Student: The target is a carrier domain-containing protein from Flavobacteriaceae. Its sequence is MEITEKNLKEILKKSYHGDLDEIEMTSELSQIVDSLDMLDFYMHLEETYEIQIPDEDVDKLKTFQDVKQYIEEKLN
Student: The starting binder is an antibody Fv, with residues counted straight along each chain: VH: EVQLQQSGAELVRPGALVKLSCKASGFTVRSSYIHWVKQRPEQGLELIGWIYPKLGRIIYDPKFQDKASITADTSSNTAYLQLSSLTSEDTAVYYCARLDKEMSFYWGQGTTLTVSS VL: DIKMTQSPSSMSASLGESVTITCKASRDTFIGLSWYQQKPWKSPKTLIYYDSNLADGVPSRFSGSGSGQDYSLTISSLESDDTATYYCLQAGYLTGTFGSGTKLELK

Predicted complex (target, then binder):
């Protein structure tokens, strides 16, 4: 199963109401998305993919590219 | 206006169980991150855990995993902290706090729990 | 698990002086470090969130600085109302750790 930019944007937009087109796979999310929306994003990732992400792993997920790689590894 | 009204002081015996409440007004508990914090006499603050009722998510600090149970009742707009197997180490003030959009906490007034043998 | 070292544990200073309180966290986190003021018999009050942002209604003589693992709270032009205990909090996605506190007394 491949996690796409579109998939990740659909999940993010459940909390983030800014311009999704300004976000690319390598964008540093913390410079664009506030921390409360990121908290919601991680929660929705866990719910959507039925995974648990520990603190140490979340703090390494800085871009959509990081998130994609992490979830694909967890699901395999 | 945002308010968190906590339940009154409790005096309990060791080994007992207590349930503390935190009633919200001015916002809904369902869509909020509600935290519980412990402060022992002459000691600092310790995060117990938090609840996000919208997604049913409850998180505990590992030190409190076997001590605390955090719940919420969205119909009464109230969060709860239950503490079990009480000892003198549980004597503390317990705060509930709401995390706002600016990542600042709005704190309740605190509940004093005294465990006396 | 975040380990936190806050220093000093207590200090005395005079009105109008500037003081600095430090916290060292064992790792960086996406929520970052916040600072709280607590007066006797009162709930804590947020001063600084996400490392250096001033909370609403907090005087600009309070400032937060630092990043990663090393953080400071500076209080300039001390007033008598600043007598309190100060705490930092480094928070991650799931957990967080408070510093041990710094008691500030005005001479």
């Amino acid at each position: 199963m491949e996690i796409t930019e579109k998939n990740l944007k659909e999940i993010l937009k459940k909390s983030y109401h800014g311009d999704l087109d300004e976000i690319e796979m390598t964008s540093e999310l913390s410079q664009i998305v506030d921390s409360l929306d990121m908290l919601d994003f991680y929660m929705h990732l866990e719910e959507t993919y039925e995974i648990q992400i520990p603190d140490e792993d979340v703090d390494k997920l800085k871009t959509f590219q990081d998130v994609k790689q992490y979830i694909e590894e967890k699901l395999n | 206006e945002v308010q968190l009204q906590q339940s009154g002081a409790e005096l309990v015996r060791p080994g007992a169980l207590v349930k503390l409440s935190c009633k919200a007004s001015g916002f809904t508990v369902r869509s909020s991150y509600i935290h519980w914090v412990k402060q022992r006499p002459e000691q600092g603050l310790e995060l117990i855990g938090w609840i996000y009722p919208k997604l049913g998510r409850i998180i505990y600090d590992p030190k409190f995993q076997d001590k605390a149970s955090i719940t919420a009742d969205t119909s009464s707009n109230t969060a709860y902290l239950q503490l079990s197997s009480l000892t003198s180490e549980d004597t503390a003030v317990y705060y509930c706090a709401r995390l706002d959009k600016e990542m600042s906490f709005y704190w309740g007034q605190g509940t004093t729990l005294t465990v006396s043998s | 698990d975040i380990k936190m070292t806050q220093s000093p544990s207590s200090m005395s200073a005079s009105l109008g002086e500037s003081v600095t309180i430090t916290c060292k966290a064992s790792r960086d986190t996406f929520i970052g470090l916040s600072w709280y003021q607590q007066k006797p018999w009162k709930s804590p009050k947020t001063l600084i969130y996400y490392d250096s942002n001033l909370a609403d209604g907090v005087p600009s003589r309070f400032s937060g600085s630092g990043s990663g693992q090393d953080y400071s709270l500076t209080i300039s032009s001390l007033e008598s109302d600043d007598t309190a205990t100060y705490y930092c909090l480094q928070a991650g996605y799931l957990t967080g750790t408070f510093g041990s506190g710094t008691k500030l007394e005005l001479k």
Tutor: Both the structures and the binding changes we discuss are computed, judged by how a structure prediction model rates the interface; nothing here is measured in a lab.

Student: Could you let me know whether mutating VL Tyr93 to Phe is likely to hurt the interaction with the target?
Tutor: Yes, it likely hurts it, and by a large margin. Tyr93 sits in CDR-L3, where its ring rests on target Leu39, Tyr42, Met43 and Val58 and its side chain hydrogen-bonds to target Glu46. Phe keeps those four neighbours but loses Glu46. The likely reason is the missing hydroxyl, which leaves an acidic residue without its polar partner. The starting design stays the parent.

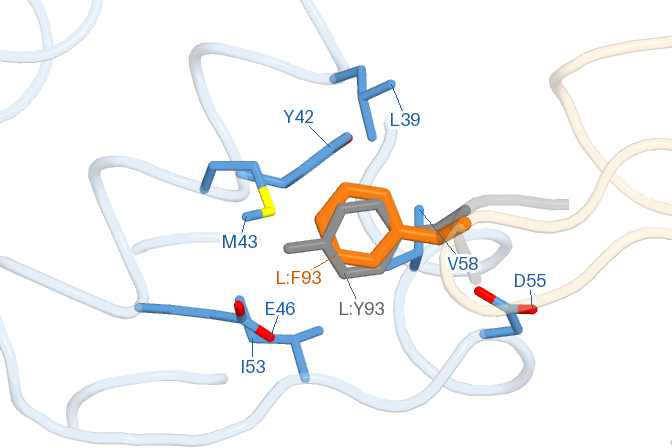
VL Tyr93 to Phe beside target Leu39, Tyr42, Met43, Glu46, Ile53, Asp55 and Val58, with the old side chain gray, the new one orange and the target blue. Each close-up shows one of several predicted models, with close polar atoms joined by dashes; only those that persist from model to model count as bonds in the text.

Student: Would the VH Tyr33 to Glu mutant be preferred over the parent for engaging the target?
Tutor: No, the parent is predicted to bind much better. Tyr33, in CDR-H1, lies against target Leu36, Leu39 and Met43 and hydrogen-bonds to target Asp40. With Glu the model finds no placement it trusts, so the new contacts can't be read. A plausible cause is a negative charge put among greasy side chains and next to an aspartate. The parent is unchanged.

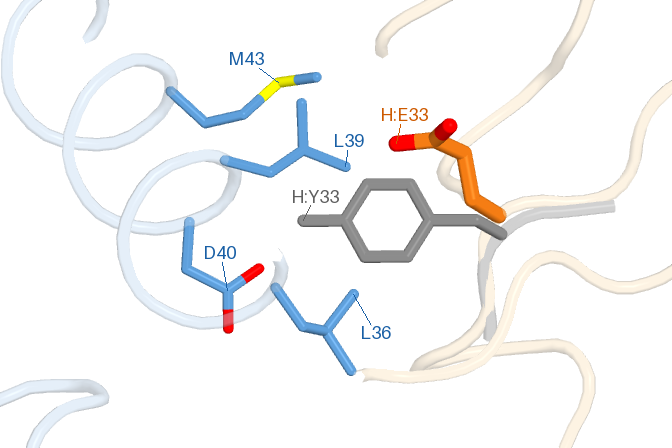
VH Tyr33 to Glu, laid onto the parent's pose, near target Leu36, Leu39, Asp40 and Met43.

Student: Predict the outcome of VH Tyr33 to Asp on complex formation with the target.
Tutor: Complex formation is predicted to be strongly disfavoured. Asp is a shorter acid than Glu, and again the model can't place the binder reliably. The same inference fits: this spot offers carbon-rich surface and a like charge, and neither suits an acid. Tyr33 stays.

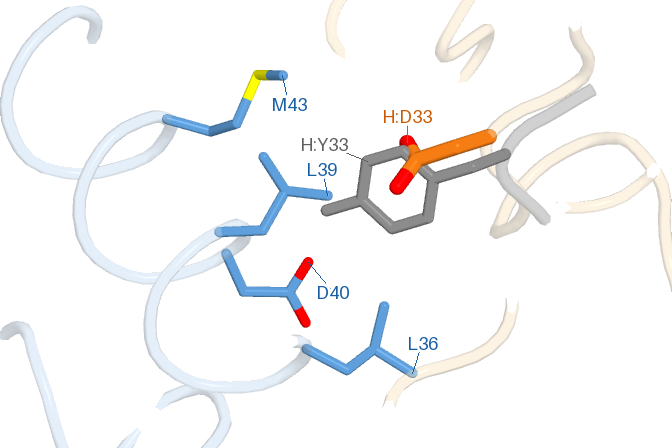
VH Tyr33 to Asp, laid onto the parent's pose, near target Leu36, Leu39, Asp40 and Met43.

Student: What happens to binding when the binder carries VH Tyr52 to Asp, VH Leu55 to Phe and VL Thr95 to Arg together?
Tutor: Binding probably deteriorates badly. In the parent, Tyr52 (CDR-H2) only grazes target Asp40, Leu55 (CDR-H2) covers Met43 and His44, and Thr95 (CDR-L3) hydrogen-bonds to Asp55 through both side chain and backbone. The mutant has no dependable pose. Asp52 would put one acid near another, but three mutations arrive at once, so the blame can't be divided. The parent remains.

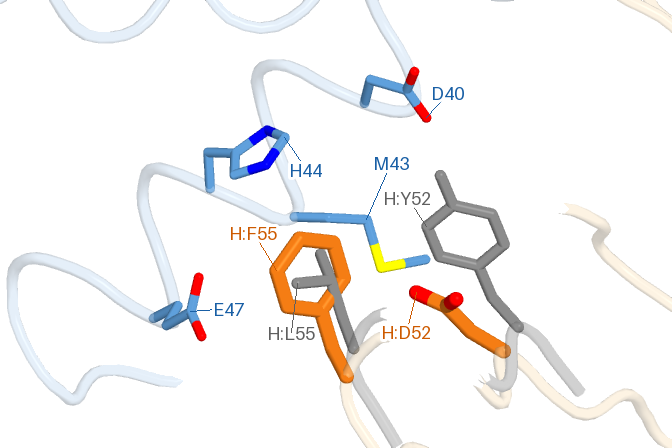
VH Leu55 to Phe and VH Tyr52 to Asp, laid onto the parent's pose, near target Asp40, Met43, His44 and Glu47.

Student: Is the combination of VH Arg57 to Ser, VL Thr29 to Ala and VL Tyr93 to Asp likely to hurt the interaction?
Tutor: Yes, it likely hurts it severely. Arg57, in CDR-H2, forms a salt bridge with target Glu46 and lies along Met43. Thr29, in CDR-L1, touches Asp59, and Tyr93 fills the greasy patch described earlier. The model loses confidence in the whole arrangement. Giving up a positive charge and adding a negative one near Glu46 may well contribute, though the mutations aren't separated. The parent holds.

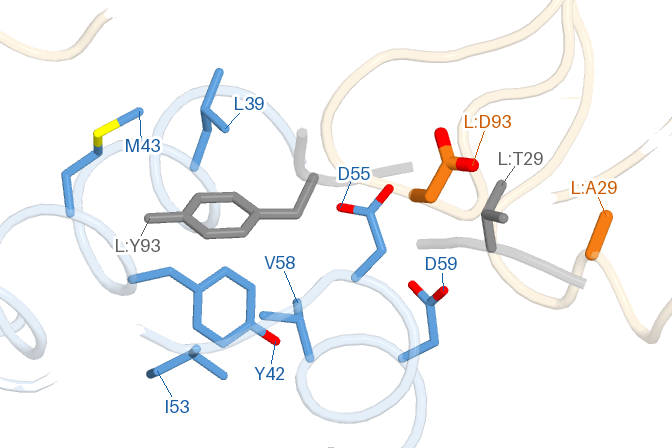
VL Tyr93 to Asp and VL Thr29 to Ala, laid onto the parent's pose, near target Leu39, Tyr42, Met43, Ile53, Asp55, Val58 and Asp59.

Student: Would a mutant with VH Tyr52 to Phe and VL Tyr93 to Arg be preferred over the parent?
Tutor: No, the parent is predicted to bind better. Phe52 gains contact with target Met43. Arg93 makes a salt bridge with Glu46 and a side-chain hydrogen bond to the backbone of Ile53, yet it no longer touches Met43 or Val58. One reading is that charge pairing doesn't make up for the lost aromatic surface, though Phe52 could also matter. The parent is kept.

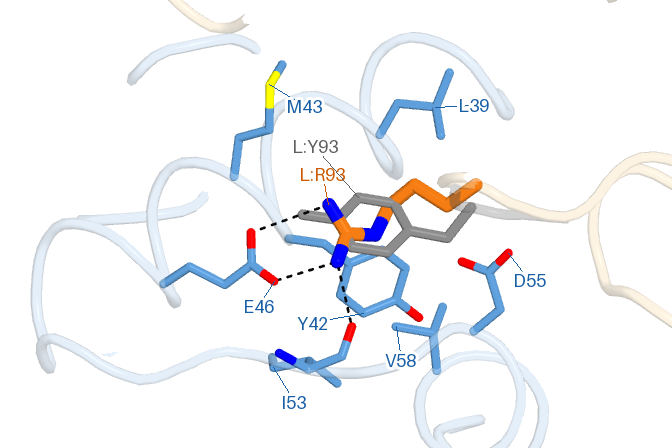
VL Tyr93 to Arg near target Leu39, Tyr42, Met43, Glu46, Ile53, Asp55 and Val58.

Student: Predict the outcome of VH Leu55 to Ala with VL Leu94 to Ile.
Tutor: Complex formation is predicted to be disfavoured. Ala55 still reaches target Met43 but loses His44. Leu94, in CDR-L3, touches Asp55 and hydrogen-bonds to it through its backbone, and Ile94 does the same. VL Tyr93 also slips off Met43. The smaller side chain at VH 55 is a reasonable suspect, but the pair isn't split. The parent stays.

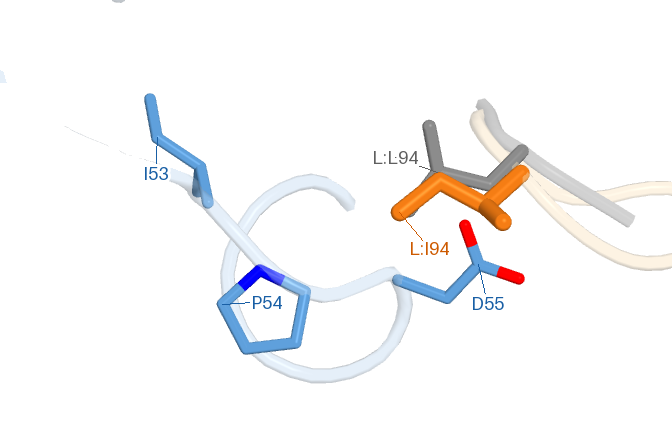
VL Leu94 to Ile near target Ile53, Pro54 and Asp55.

Student: What happens to binding when VH Tyr33 becomes Asn, which carries no charge?
Tutor: Binding probably deteriorates, again by a large margin, and no reliable pose emerges. So charge can't be the whole story at this position. Asn is polar and lacks the ring, which probably suits the Leu36, Leu39 and Met43 surface poorly. Tyr33 remains in the parent.

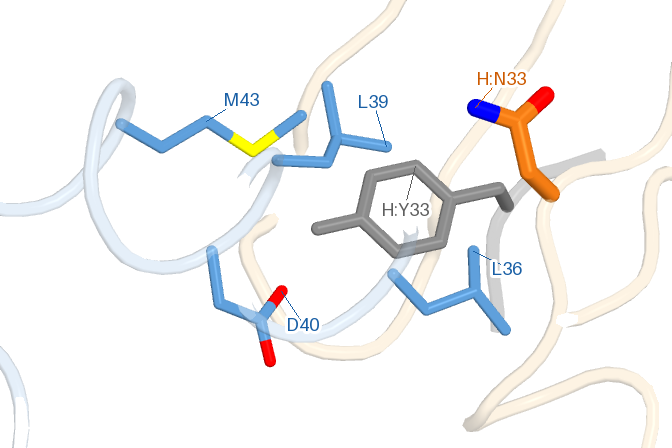
VH Tyr33 to Asn near target Leu36, Leu39, Asp40 and Met43.

Student: Is VL Thr29 to Ser, with Gly92 to Leu and Thr95 to Ser in the same chain, likely to hurt the interaction?
Tutor: No, it should actually help. Leu92, in CDR-L3, now rests on target Asp55, which Gly92 hardly met. Ser95 keeps both of Thr95's hydrogen bonds to Asp55, while Ser29 loses its hold on Asp59. Elsewhere, VH Lys101 gains salt bridges with Asp34 and Asp37, while VL Arg27 gives up its salt bridge with Asp55. The added side chain at 92 may help, but the three changes can't be ranked. This mutant becomes the parent.

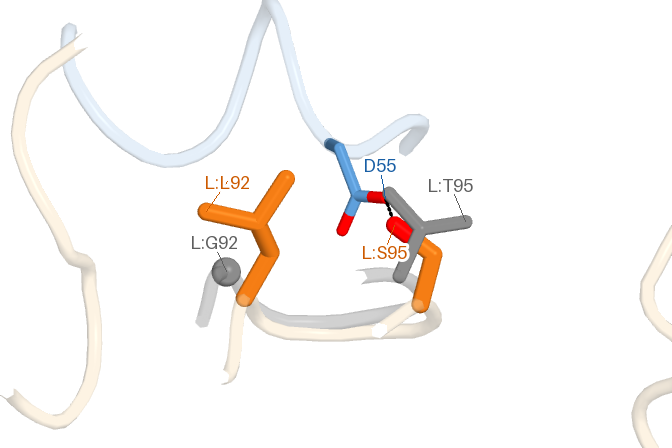
VL Thr95 to Ser and VL Gly92 to Leu near target Asp55.

Student: Would VL Ile31 to Phe be preferred over that new parent?
Tutor: Yes, it is predicted to bind better. Ile31, in CDR-L1, only skims target Ser35. Phe31 reaches Ser35, Met38 and Leu39. Since this is a single mutation, the gain belongs to it, and the likely reason is a larger, greasy ring covering more nonpolar surface. Phe31 is carried forward.

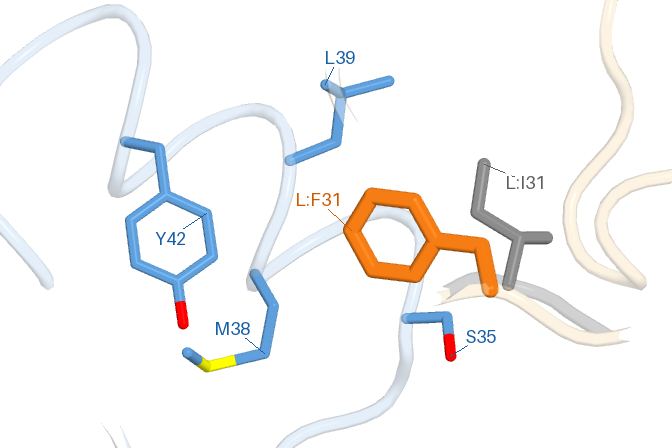
VL Ile31 to Phe near target Ser35, Met38, Leu39 and Tyr42.

Student: Predict the outcome of reversing that, VL Phe31 to Ile, together with VL Ser95 to Gly.
Tutor: Complex formation is predicted to be strongly disfavoured. Ile31 retreats to a light touch on target Leu39, and Gly95, having no side chain to offer, loses both hydrogen bonds to Asp55. The previous mutant shows that Phe31 matters by itself; how much Gly95 adds is unknown. The parent keeps Phe31 and Ser95.

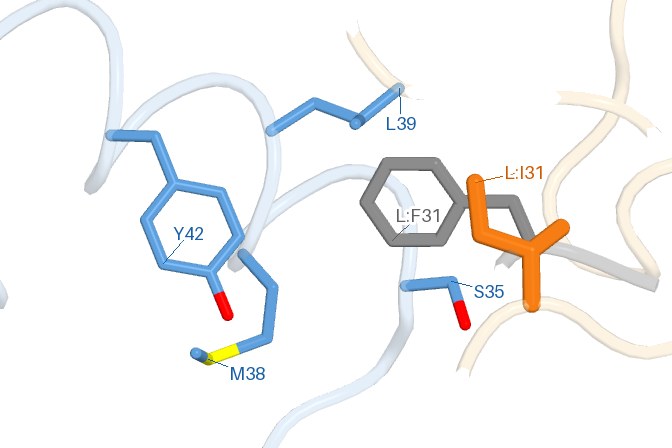
VL Phe31 to Ile near target Ser35, Met38, Leu39 and Tyr42.

Student: What happens to binding with VH Tyr33 to Pro, VL Tyr50 to Phe and VL Leu94 to Trp?
Tutor: Binding probably deteriorates sharply. Pro33 keeps only target Leu36 and loses Leu39, Asp40 and Met43. Phe50, in CDR-L2, loses Tyr50's hydrogen bond to Ser35. Trp94 gains a good deal, touching Met43, Glu46, Pro54 and Asp55, yet the total still falls. The losses at 33 and 50 are plausible causes, but none is isolated. The parent is unchanged.

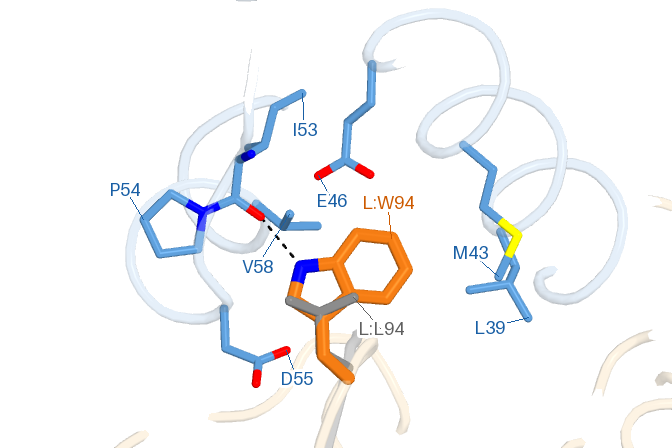
VL Leu94 to Trp near target Leu39, Met43, Glu46, Ile53, Pro54, Asp55 and Val58.

Student: Is VH Tyr33 to Phe with VL Phe30 to Met likely to hurt the interaction?
Tutor: No, it should actually help. Phe33 drops the hydrogen bond to target Asp40 but still covers Leu36, Leu39 and Met43. Met30, in CDR-L1, leaves Tyr42, stays on Val58 and Asp59, and adds a backbone hydrogen bond to Asp59. Nearby, VH Tyr52 now leans on Asp40 and Met43. The greasy ring seems to be what position 33 needs most, although Met30 may deserve some of the credit. Both mutations enter the parent.

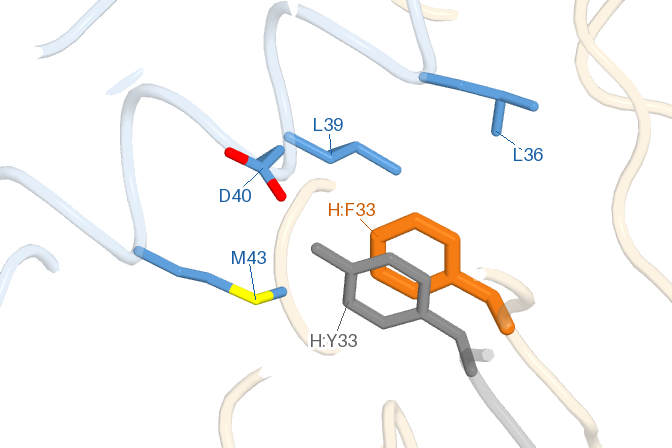
VH Tyr33 to Phe near target Leu36, Leu39, Asp40 and Met43.

Student: Would VH Leu55 to Tyr with VL Tyr93 to His be preferred over this parent?
Tutor: No, the parent is predicted to bind better. Tyr55 actually gains contacts, including a hydrogen bond to target Asp40 and a touch on Glu47. His93 keeps its hydrogen bond to Glu46 but lets go of Leu39 and Ile53. A smaller, more polar ring probably covers the greasy patch less well, though the pair is untested separately. The parent stands.

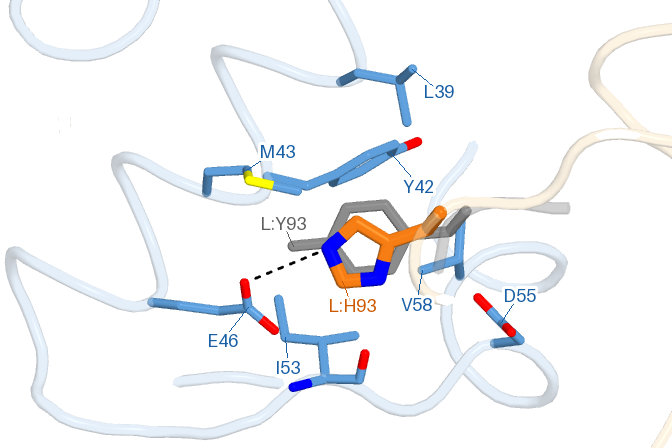
VL Tyr93 to His near target Leu39, Tyr42, Met43, Glu46, Ile53, Asp55 and Val58.

Student: Predict the outcome of VH Arg57 to Gln, VH Lys101 to Tyr and VL Leu94 to Tyr.
Tutor: Complex formation is predicted to be strongly disfavoured. Gln57 still touches target Met43 but, being uncharged, can't keep the salt bridge with Glu46. Tyr101, in CDR-H3, meets Leu36 just as Lys101 did. Tyr94 adds Ile53, Pro54 and a hydrogen bond to Glu46. The lost charge pair is the clearest deficit, but the three mutations come as a package. The parent remains.

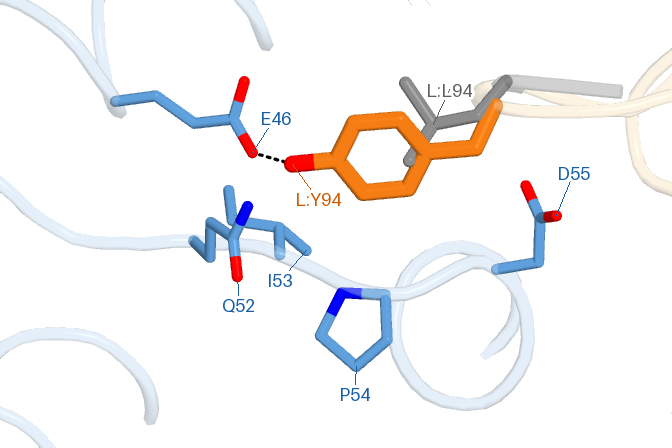
VL Leu94 to Tyr near target Glu46, Gln52, Ile53, Pro54 and Asp55.

Student: What happens to binding when the binder carries VH Asp100 to Tyr and VL Tyr93 to Trp?
Tutor: Binding probably deteriorates. Position 100, in CDR-H3, hardly meets target Leu36 before or after. Trp93 keeps all the greasy neighbours and gains a side-chain hydrogen bond to the backbone of Ile53, but loses the ones to Glu46 and to the backbone of Met43. As with Phe93, a ring that doesn't hydrogen-bond to Glu46 seems insufficient, with some doubt because of Tyr100. The parent is kept.

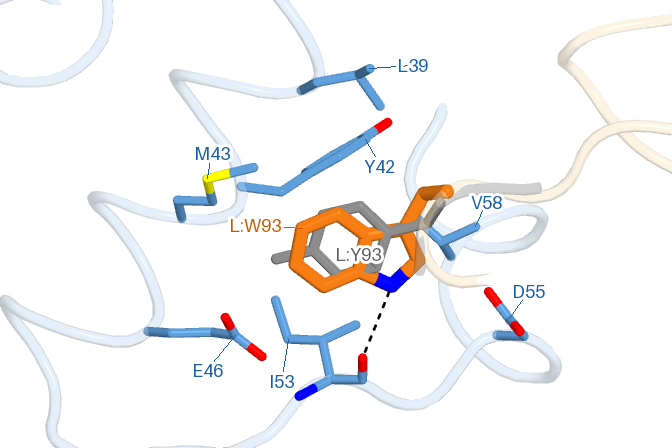
VL Tyr93 to Trp near target Leu39, Tyr42, Met43, Glu46, Ile53, Asp55 and Val58.

Student: Are the like-for-like swaps VH Lys101 to Arg and VL Arg27 to Lys likely to hurt the interaction?
Tutor: No, the interaction probably stays the same. Arg101 adds salt bridges with target Asp34 and Asp37 while still touching Leu36, and Lys27, in CDR-L1, keeps the salt bridge with Asp59. Against that, VH Met103 leaves Leu39 and VL Met30 loses its backbone hydrogen bond to Asp59. Positive charge is preserved at both positions, which fits a level result. With no gain, the parent isn't replaced.

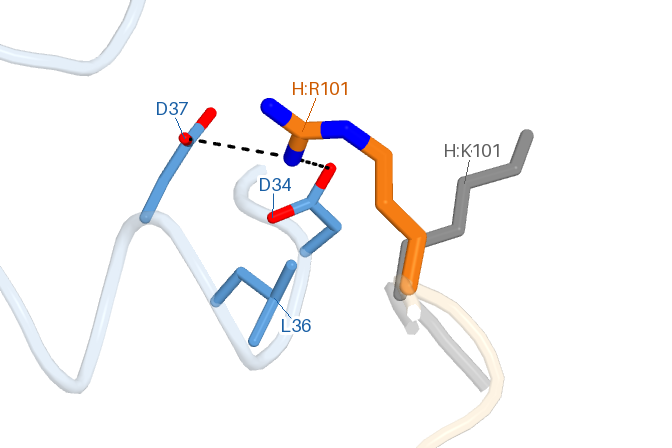
VH Lys101 to Arg near target Asp34, Leu36 and Asp37.

Student: Would VH Tyr52 to Trp with VL Leu94 to Met be preferred over the parent?
Tutor: No, the parent is predicted to bind much better. Yet Trp52 keeps the hydrogen bond to target Asp40 and the contact with Met43, and Met94 repeats Leu94's contacts with Asp55. The one listed loss is VL Phe31 leaving Val58. These contacts don't explain so large a drop. The parent stays as it was.

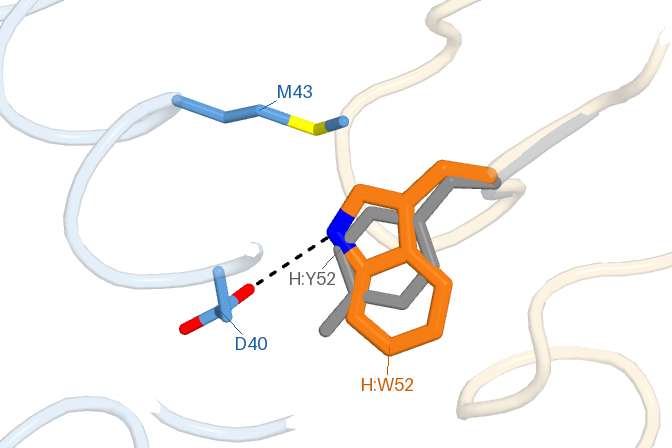
VH Tyr52 to Trp near target Asp40 and Met43.

Student: So which design comes out on top?
Tutor: The parent that came from VH Tyr33 to Phe and VL Phe30 to Met. It also carries VL Ser29, Phe31, Leu92 and Ser95, and is predicted to bind far better than the start: VH: EVQLQQSGAELVRPGALVKLSCKASGFTVRSSFIHWVKQRPEQGLELIGWIYPKLGRIIYDPKFQDKASITADTSSNTAYLQLSSLTSEDTAVYYCARLDKEMSFYWGQGTTLTVSS VL: DIKMTQSPSSMSASLGESVTITCKASRDSMFGLSWYQQKPWKSPKTLIYYDSNLADGVPSRFSGSGSGQDYSLTISSLESDDTATYYCLQALYLSGTFGSGTKLELK

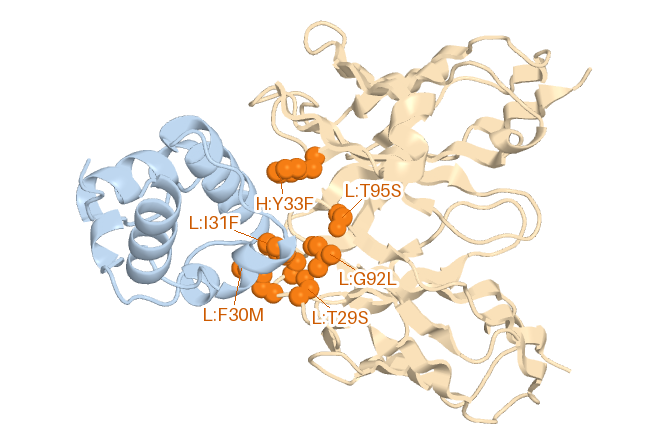
The whole complex, with the target pale blue, the binder pale orange and the side chains that differ from the start shown as orange spheres.

Student: What does this target want from a binder?
Tutor: The predictions favor greasy and aromatic side chains over the nonpolar strip of target Leu36, Leu39, Tyr42, Met43 and Val58, with polar or positive groups meeting the acids around it.

At VH 33, they favor an aromatic ring: Phe sits in the best design, while Glu, Asp and Asn each fail alone. VL 93 wants Tyr, which joins a ring to a hydrogen bond with Glu46. Phe alone is much worse, and Arg, His, Trp and Asp all appear in weaker mutants. VL 31 favors Phe over Ile.

For charge, keep VH Arg57 facing Glu46; both mutants lacking it do far worse, though other changes came along. A positive residue at VL 27 facing Asp59 also looks sensible, and Lys or Arg seems to serve there. Near Asp55, VL Ser95 and Leu92 belong to the best design, but their separate shares are unknown.

VH Tyr52, VH Leu55 and VL Leu94 are best left alone for now: every mutant that changes them is predicted to be worse, always alongside another mutation. Avoid acids facing this acidic surface, and don't judge a mutation by its new contacts alone, since Trp or Tyr at VL 94 adds several in mutants that still lose.